# Designing a minibinder against a bacterial endonuclease domain protein

The target is a bacterial type I restriction enzyme endonuclease domain-containing protein.

Target sequence: MLRRDRRYRFALPPVFACNNVRYRQEQILKEKAFYDILVRVRDNHSFPYAEEKCITLAKEIAKLVNDKAQYADWSTRDDIKSQLNMDLTVLLYRNGYPPEWDEEVFEKVMEQAENFKKNENE

Starting binder sequence: SEEEKEEIEIISILYLLGMRELAKKLKLSKEEKKEAYRAARKAQEALQEKDDPEKAIRLLEEVKPYIEKWEKRYEEMLRNQ

In silico complex, binder last:
């Protein structure tokens, strides 16, 4: 097992890579950003929440955001933002994330999702 | 029973969402928010309890008086509008 270089991951061959690798890289970046939010909130407020749960929850948040962000004007629509707030809140509750910080997580998730949309337009 | 577990899950989520909405509408103080969070953690513990429905029910029974207090306060606020 080659563990001398932790930057190296088992990557798909280039022939599989064209559209699928690009979509996977974008999804991984989104998942990483939401993971960082969960960890930062956890660490800033000094509560226990397992790293594996942060990873899993971040993936679920990314799926939820992708579903709601499929509309071009989603970030200005109060009905879509309210649905995302509700769905995210329930997702956090079901996964044992402390309810004290559900609004802080939501605010940071929204800010990050808007940043992804700006970068897609560039 | 599976039906009992599903009912507990639904009630736990409704308690958590209800407390969140009441806290927004009532503009709770810092100390009142701490009380709300303690109740919310009990409701979440009930939501996470998969093996002992009786424990989950007891946790929800401990949360219920808190919710009733804040619901009554919200109803009084609406009557005064």
């Amino acid at each position: 097992m080659l563990r001398r270089d932790r930057r190296y991951r088992f990557a798909l061959p280039p022939v599989f890579a064209c559209n699928n690798v690009r979509y996977r890289q974008e999804q991984i970046l989104k998942e990483k950003a939401f993971y960082d939010i969960l960890v930062r909130v956890r660490d800033n407020h000094s509560f226990p929440y397992a790293e594996e749960k942060c990873i899993t929850l971040a993936k679920e948040i990314a799926k939820l955001v992708n579903d709601k962000a499929q509309y071009a004007d989603w970030s200005t629509r109060d009905d879509i933002k309210s649905q995302l707030n509700m769905d995210l809140t329930v997702l956090l509750y079901r996964n044992g994330y402390p309810p004290e910080w559900d609004e802080e997580v939501f605010e940071k998730v929204m800010e990050q999702a808007e940043n992804f949309k700006k970068n897609e337009n560039e | 029973s599976e039906e009992e577990k599903e009912e507990i899950e639904i009630i736990s989520i409704l308690y958590l969402l209800g407390m969140r909405e009441l806290a927004k509408k009532l503009k709770l103080s810092k100390e009142e928010k701490k009380e709300a969070y303690r109740a919310a953690r009990k409701a979440q513990e009930a939501l996470q309890e998969k093996d002992d429905p009786e424990k989950a029910i007891r946790l929800l029974e401990e949360v219920k008086p808190y919710i009733e207090k804040w619901e009554k306060r919200y109803e009084e606020m609406l009557r005064n509008q």

All structures and changes in binding described here are computed predictions, not measurements.

## Contacts along the binder's first two helices

The first variant carries the binder edits K5→E/Q44→F, and predicted binding is reduced. K5, in helix 1, has no stable target contact, whereas Q44, in helix 2, hydrogen-bonds to the backbone of target Y93 and Y97 and rests against G96. Phenylalanine cannot make those bonds, which may explain the loss, but the variant cannot be placed reliably on the target. The starting design remains the parent sequence, on which further edits are made.

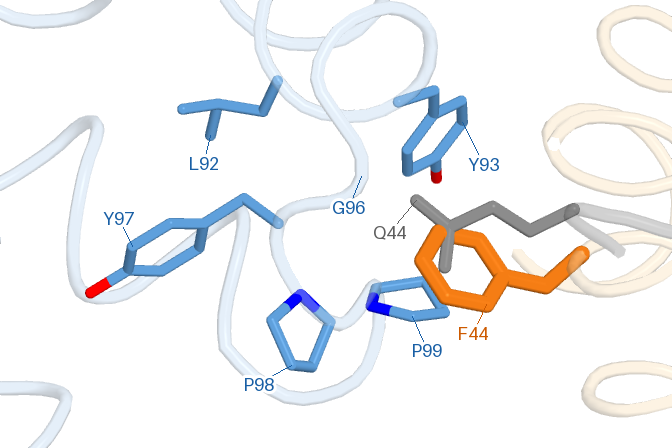
Q44→F, with the old side chain in gray, the new one in orange, and target residues including Y93, G96 and Y97 in blue. Only one of the repeated predictions is pictured each time, with dashes for its possible hydrogen bonds; the text counts only contacts that most of the models share.

With L17→I/R20→S, both in helix 1, predicted binding is greatly reduced. L17 lies against target M86, V90 and Y93, while R20 hydrogen-bonds to target N85 and T89 and forms a salt bridge with D102. No dependable complex emerges. Serine lacks arginine's reach and charge, and isoleucine branches differently from leucine, so either edit could be responsible.

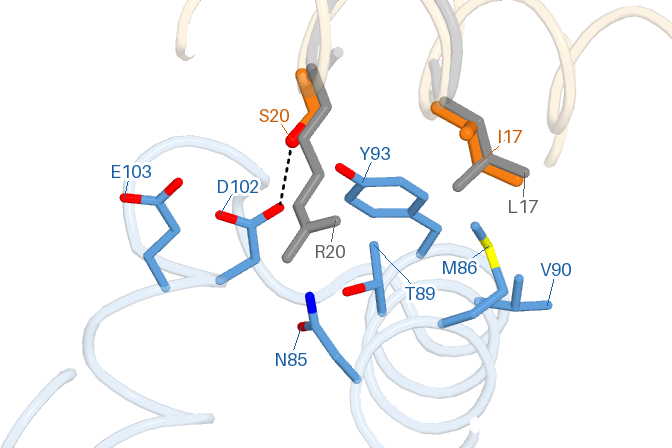
L17→I/R20→S near target N85, M86, T89, V90 and D102.

Q44→G/L47→E sharply reduces predicted binding. Glycine removes the amide that bonds to the target backbone, and glutamate puts a charge where binder L47 touches target Y93. Glycine may also loosen helix 2, though the variant's placement is too uncertain to separate these possibilities.

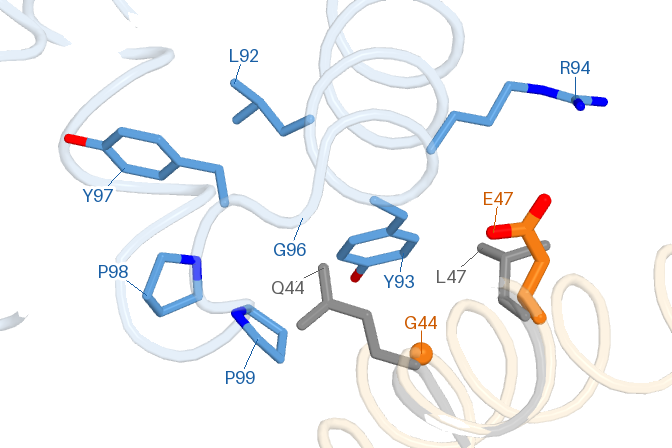
Q44→G/L47→E, laid onto the parent's pose, near target Y93, G96 and Y97.

K55→E leaves predicted binding essentially unchanged. Neither side chain at this helix 3 position keeps contact with the target, which probably explains why reversing the charge matters so little. The edit is not kept.

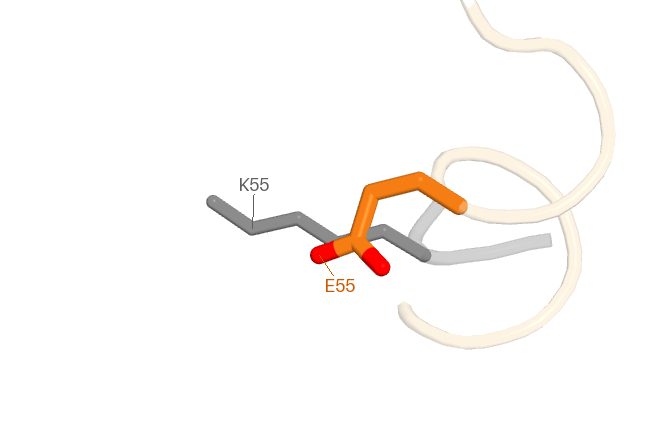
K55→E, with no target residue close enough to be drawn.

For L16→S/L17→E, predicted binding is greatly reduced. Binder L16 touches target Y93 and P99, and L17 extends that nonpolar contact over target M86 and V90. A small hydroxyl and a carboxylate are probably poor partners for this surface, and the variant has no clear binding position.

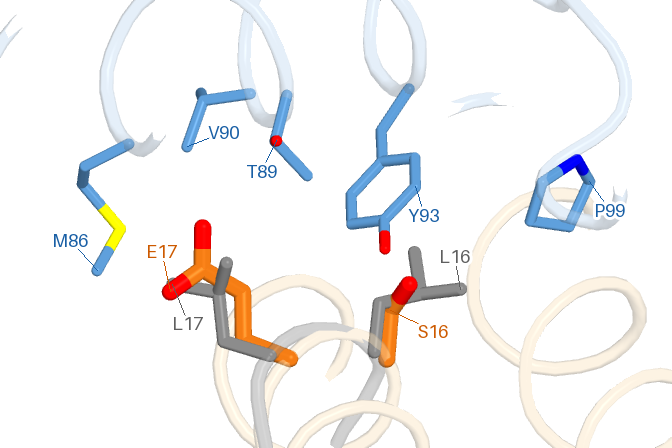
L16→S/L17→E, laid onto the parent's pose, near target M86, V90, Y93 and P99.

## The target surface from Y93 to E100

E9→G/R41→Y improves predicted binding. Binder E9 gives up a salt bridge with target R94, and glycine makes no lasting contact in its place. In helix 2, R41's salt bridge with target E100 gives way to a tyrosine that hydrogen-bonds to E100 and lies against P98 and P99. Binder I13 also gains contact with target Y93 and R94, and binder Q44 with target P99.

Aromatic rings pair well with proline rings, making the tyrosine a plausible contributor, although neither edit is tested alone. Both enter the parent sequence.

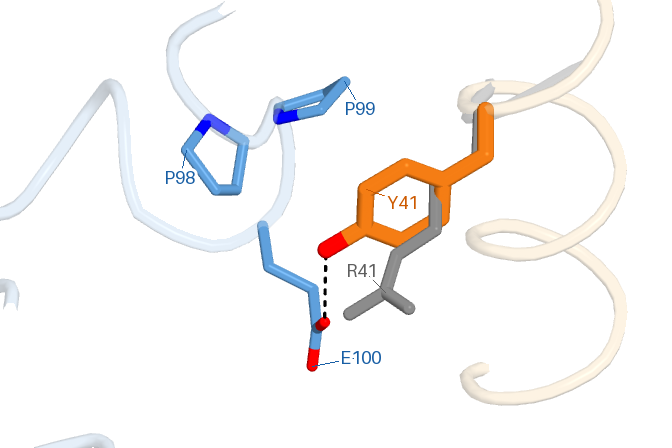
R41→Y beside target P98, P99 and E100.

With A40→M/Q48→Y, predicted binding is improved. Binder position 40 trades alanine's contact with target P99 for methionine's with Y93. Position 48 exchanges a hydrogen bond to the backbone of target R94 for packing against Y93 and R94. Better coverage of the Y93 ring may explain the pair's benefit.

Elsewhere, binder S12 now touches and hydrogen-bonds to target Y93, and binder E6 pairs with target R94. The binder loses its I13 contact with target R94, its Y41 hydrogen bond and its Q44 contact with target P99. Both edits are carried forward.

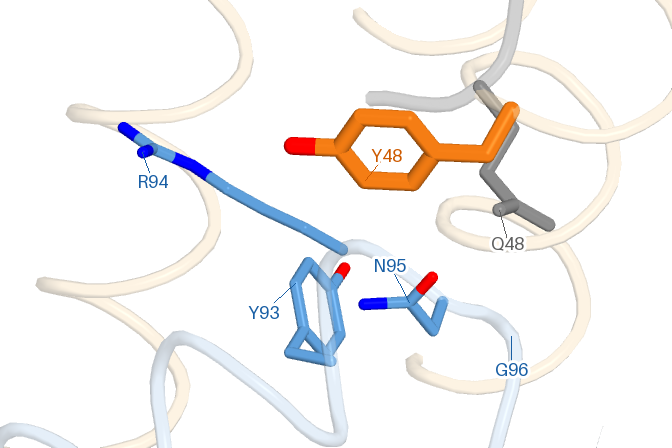
Q48→Y beside target Y93, R94, N95 and G96.

## Around target M86, Y93 and P99

L17→Q/Y37→K strongly reduces predicted binding. In the parent sequence, L17 now touches target M86, and Y37, in helix 2, rests on target P99 and E100. Both edits replace a packing side chain with a flexible, more polar one. Without a reliable model of the complex, this variant cannot show which matters more.

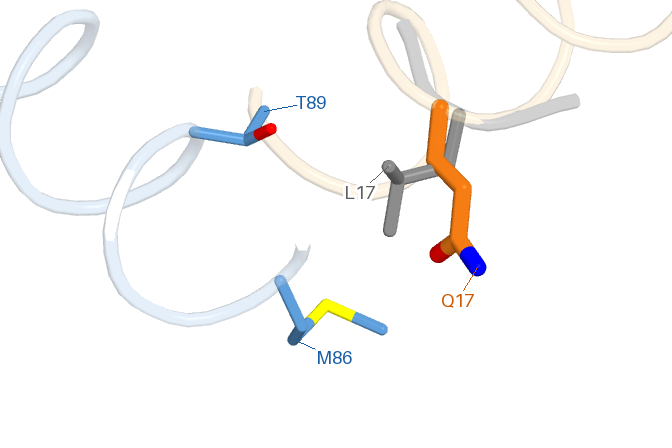
L17→Q, laid onto the parent's pose, near target M86 and T89.

For S12→T/Y37→K, predicted binding is also greatly reduced. Threonine keeps the hydroxyl that binder S12 offers to target Y93, but adds a methyl group that might crowd the ring. That remains conjecture, since the binder's placement is uncertain and its Y37 is replaced too.

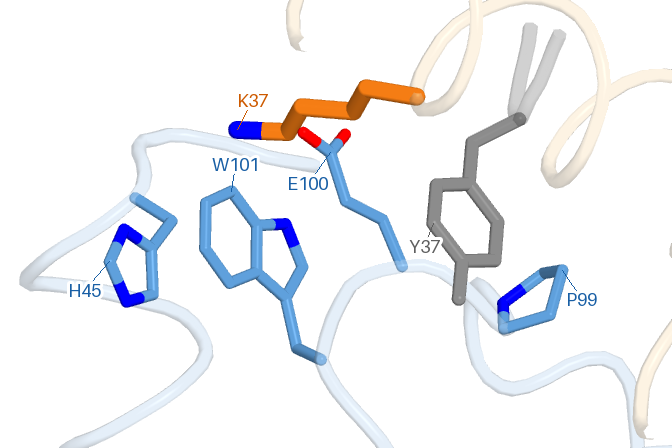
Y37→K, laid onto the parent's pose, near target P99, E100 and W101.

L16→K reduces predicted binding by a wide margin. The leucine sits against target Y93 and P99, where a lysine would probably have to shed water from its charged end. No convincing bound arrangement is found, consistent with a need for nonpolar packing here.

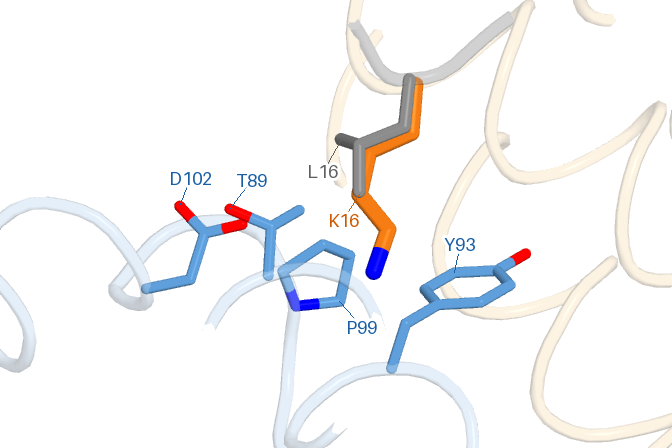
L16→K, laid onto the parent's pose, near target T89, Y93, P99 and D102.

With M40→L/Y48→Q, predicted binding is greatly reduced. Binder L40 has a backbone hydrogen bond to target Y93 but packs against P99, and Q48 returns to bonding with the backbone of target R94. Both positions thus stop packing against target Y93, as does binder S12, which suggests that covering this ring matters.

The binder also loses its E6 salt bridge and its L16 contact with target P99. Contacts gained by binder I13, L16 and Y41 do not compensate.

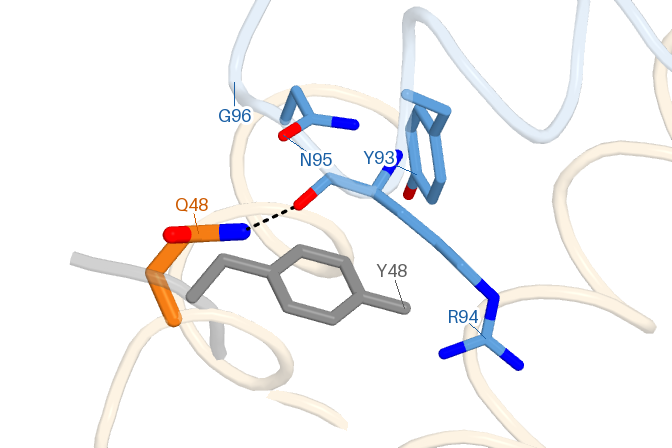
Y48→Q beside target Y93, R94, N95 and G96.

I13→Q sharply reduces predicted binding. In helix 1, I13 fits against target V90 and Y93. Glutamine brings a polar amide to this hydrophobic patch, a likely mismatch, though the modelled complex is too doubtful to show its contacts.

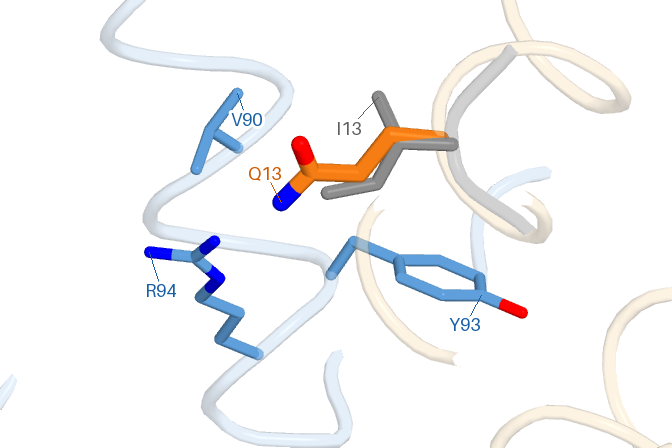
I13→Q, laid onto the parent's pose, near target V90, Y93 and R94.

For E6→A/L17→I, predicted binding is greatly reduced. Alanine cannot keep binder E6's salt bridge with target R94, and isoleucine reshapes the side chain facing target M86. The variant has no reliable placement. Both variants containing L17→I fare badly, hinting that shape matters as well as hydrophobicity, but each includes another edit.

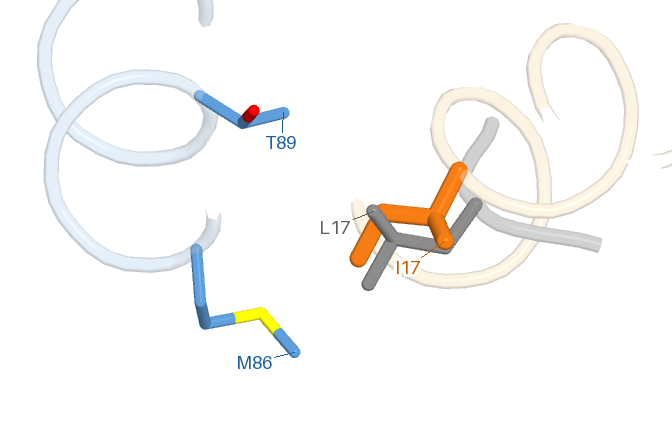
L17→I, laid onto the parent's pose, near target M86 and T89.

## The target's acidic patch and adjoining loop

R20→K improves predicted binding. In the parent sequence, R20 hydrogen-bonds to target T89, forms salt bridges with D102 and E103, and leans on E103. Lysine keeps the salt bridges, gives up the hydrogen bond and lies against T89 and D102 instead. Binder I13 gains contact with target R94, binder L16 with target T89, and binder R38 forms a salt bridge with target E100.

The slimmer cation may let the helices settle more favorably while still matching the acidic patch. K20 joins the parent sequence.

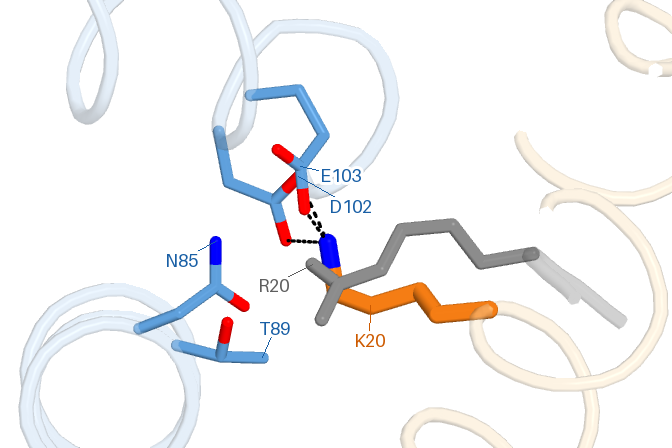
R20→K beside target N85, T89, D102 and E103.

With Y41→R/Q44→F, predicted binding is strongly reduced. Binder R41 touches target P98 and pairs with E100, but lacks tyrosine's contact with P99. Binder F44 lies against target Y93, R94 and G96 without glutamine's hydrogen bonds to the backbone. The new contacts appear to be poor substitutes.

The effects also spread along helix 2. Salt bridges from binder R38 to target E100 and from binder E49 to target K53 disappear, as does binder Y48's contact with target R94.

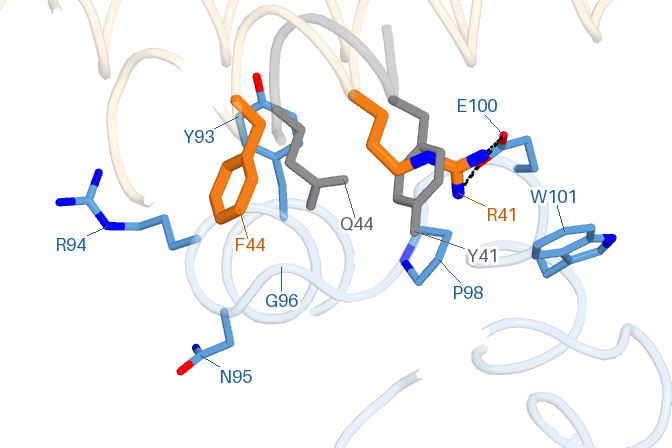
Y41→R/Q44→F near target Y93, R94, G96, P98 and E100.

L47→Q/K55→E leaves predicted binding about the same. Binder L47 touches target Y93 in the starting design, but by now neither edited position has a persistent target contact, before or after the change. That probably accounts for the tolerance, and the parent sequence stays as it is.

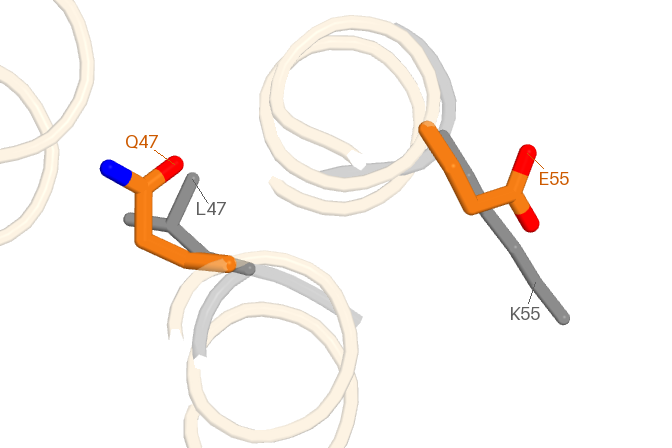
L47→Q/K55→E, with no target residue near enough to be drawn.

For Y37→K alone, predicted binding is essentially unchanged. In place of tyrosine's packing against target P99 and E100, lysine hydrogen-bonds to the P99 backbone, touches E100 and forms a salt bridge with D102. The trade appears even, and the edit is not kept. This points toward L17→Q and S12→T as the costly edits in the earlier pairs, although those variants had R20 rather than K20 in the binder.

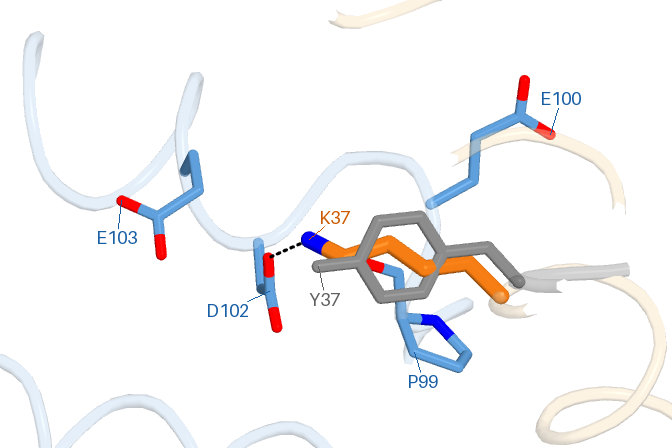
Y37→K beside target P99, E100, D102 and E103.

Y48→R greatly reduces predicted binding. Tyrosine's packing against target Y93 and R94 gives way to a hydrogen bond with the R94 backbone and contact with G96, while the new positive charge sits close to target K53. Binder S12 and I13 also lose their hold on target Y93. Repulsion and poorer coverage of that ring probably outweigh the contacts gained by binder K20 and Y41.

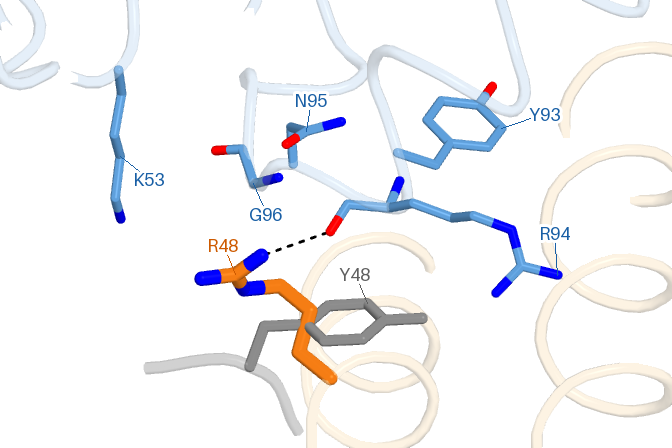
Y48→R near target K53, Y93, R94 and G96.

With Q44→F/L47→Q, predicted binding is sharply reduced. The variant cannot be positioned with confidence, but phenylalanine necessarily lacks the amide that binder Q44 offers to the backbone of target Y93 and Y97. Because L47→Q is tolerated alongside K55→E in the same parent sequence, Q44→F is the likelier cause.

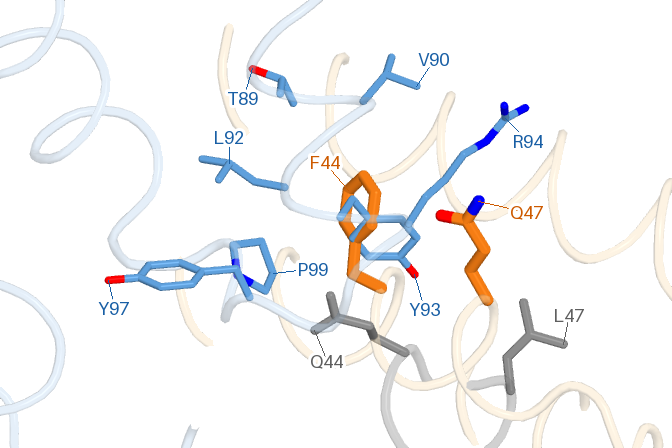
Q44→F/L47→Q, laid onto the parent's pose, near target Y93, R94, Y97 and P99.

## The interface as a whole

The best design carries E9→G/R20→K/A40→M/R41→Y/Q48→Y. Its predicted binding is greatly improved over the start, and its interface is modelled with confidence.

Final binder sequence: SEEEKEEIGIISILYLLGMKELAKKLKLSKEEKKEAYRAMYKAQEALYEKDDPEKAIRLLEEVKPYIEKWEKRYEEMLRNQ

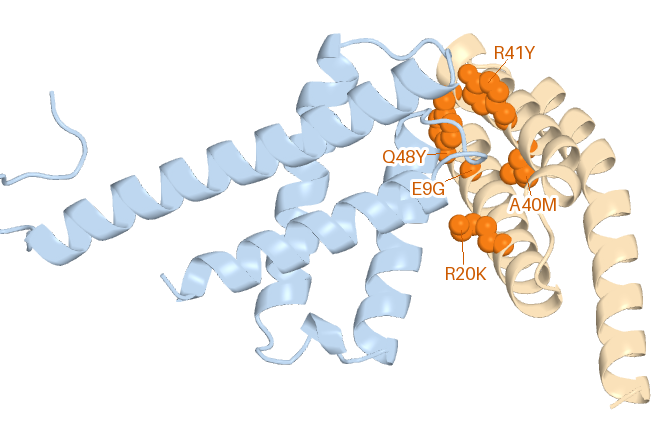
The final complex, with the target in pale blue, the binder in pale orange, and side chains that differ from the start as orange spheres.

The predictions favor a binder that surrounds target Y93 and covers the nonpolar surface beside it. On binder helix 1, this means hydrophobic I13, L16 and L17, with a small hydrogen-bonding serine at 12. On helix 2, methionine at 40 and tyrosine at 48 are favored as a pair, both reaching that same target ring.

Along the target loop, the models favor glutamine at binder position 44 to bond with the backbone, and tyrosine at 41, introduced together with G9, against target P98 and P99. Facing target D102 and E103, a positive side chain suits binder position 20, with lysine preferred to arginine. Binder R38 and E49 add salt bridges, though neither is tested by an edit. Position 37 accepts tyrosine or lysine, and positions 47 and 55 tolerate glutamine and glutamate in the final design.

The predictions argue against polar or charged residues at binder positions 13, 16 and probably 17, phenylalanine at 44, and arginine at 48 near target K53. Even the conservative edits S12→T and L17→I are suspect, although both appear only in pairs. Salt bridges need not all be preserved: on this target, predicted binding can improve when some are exchanged for closer packing.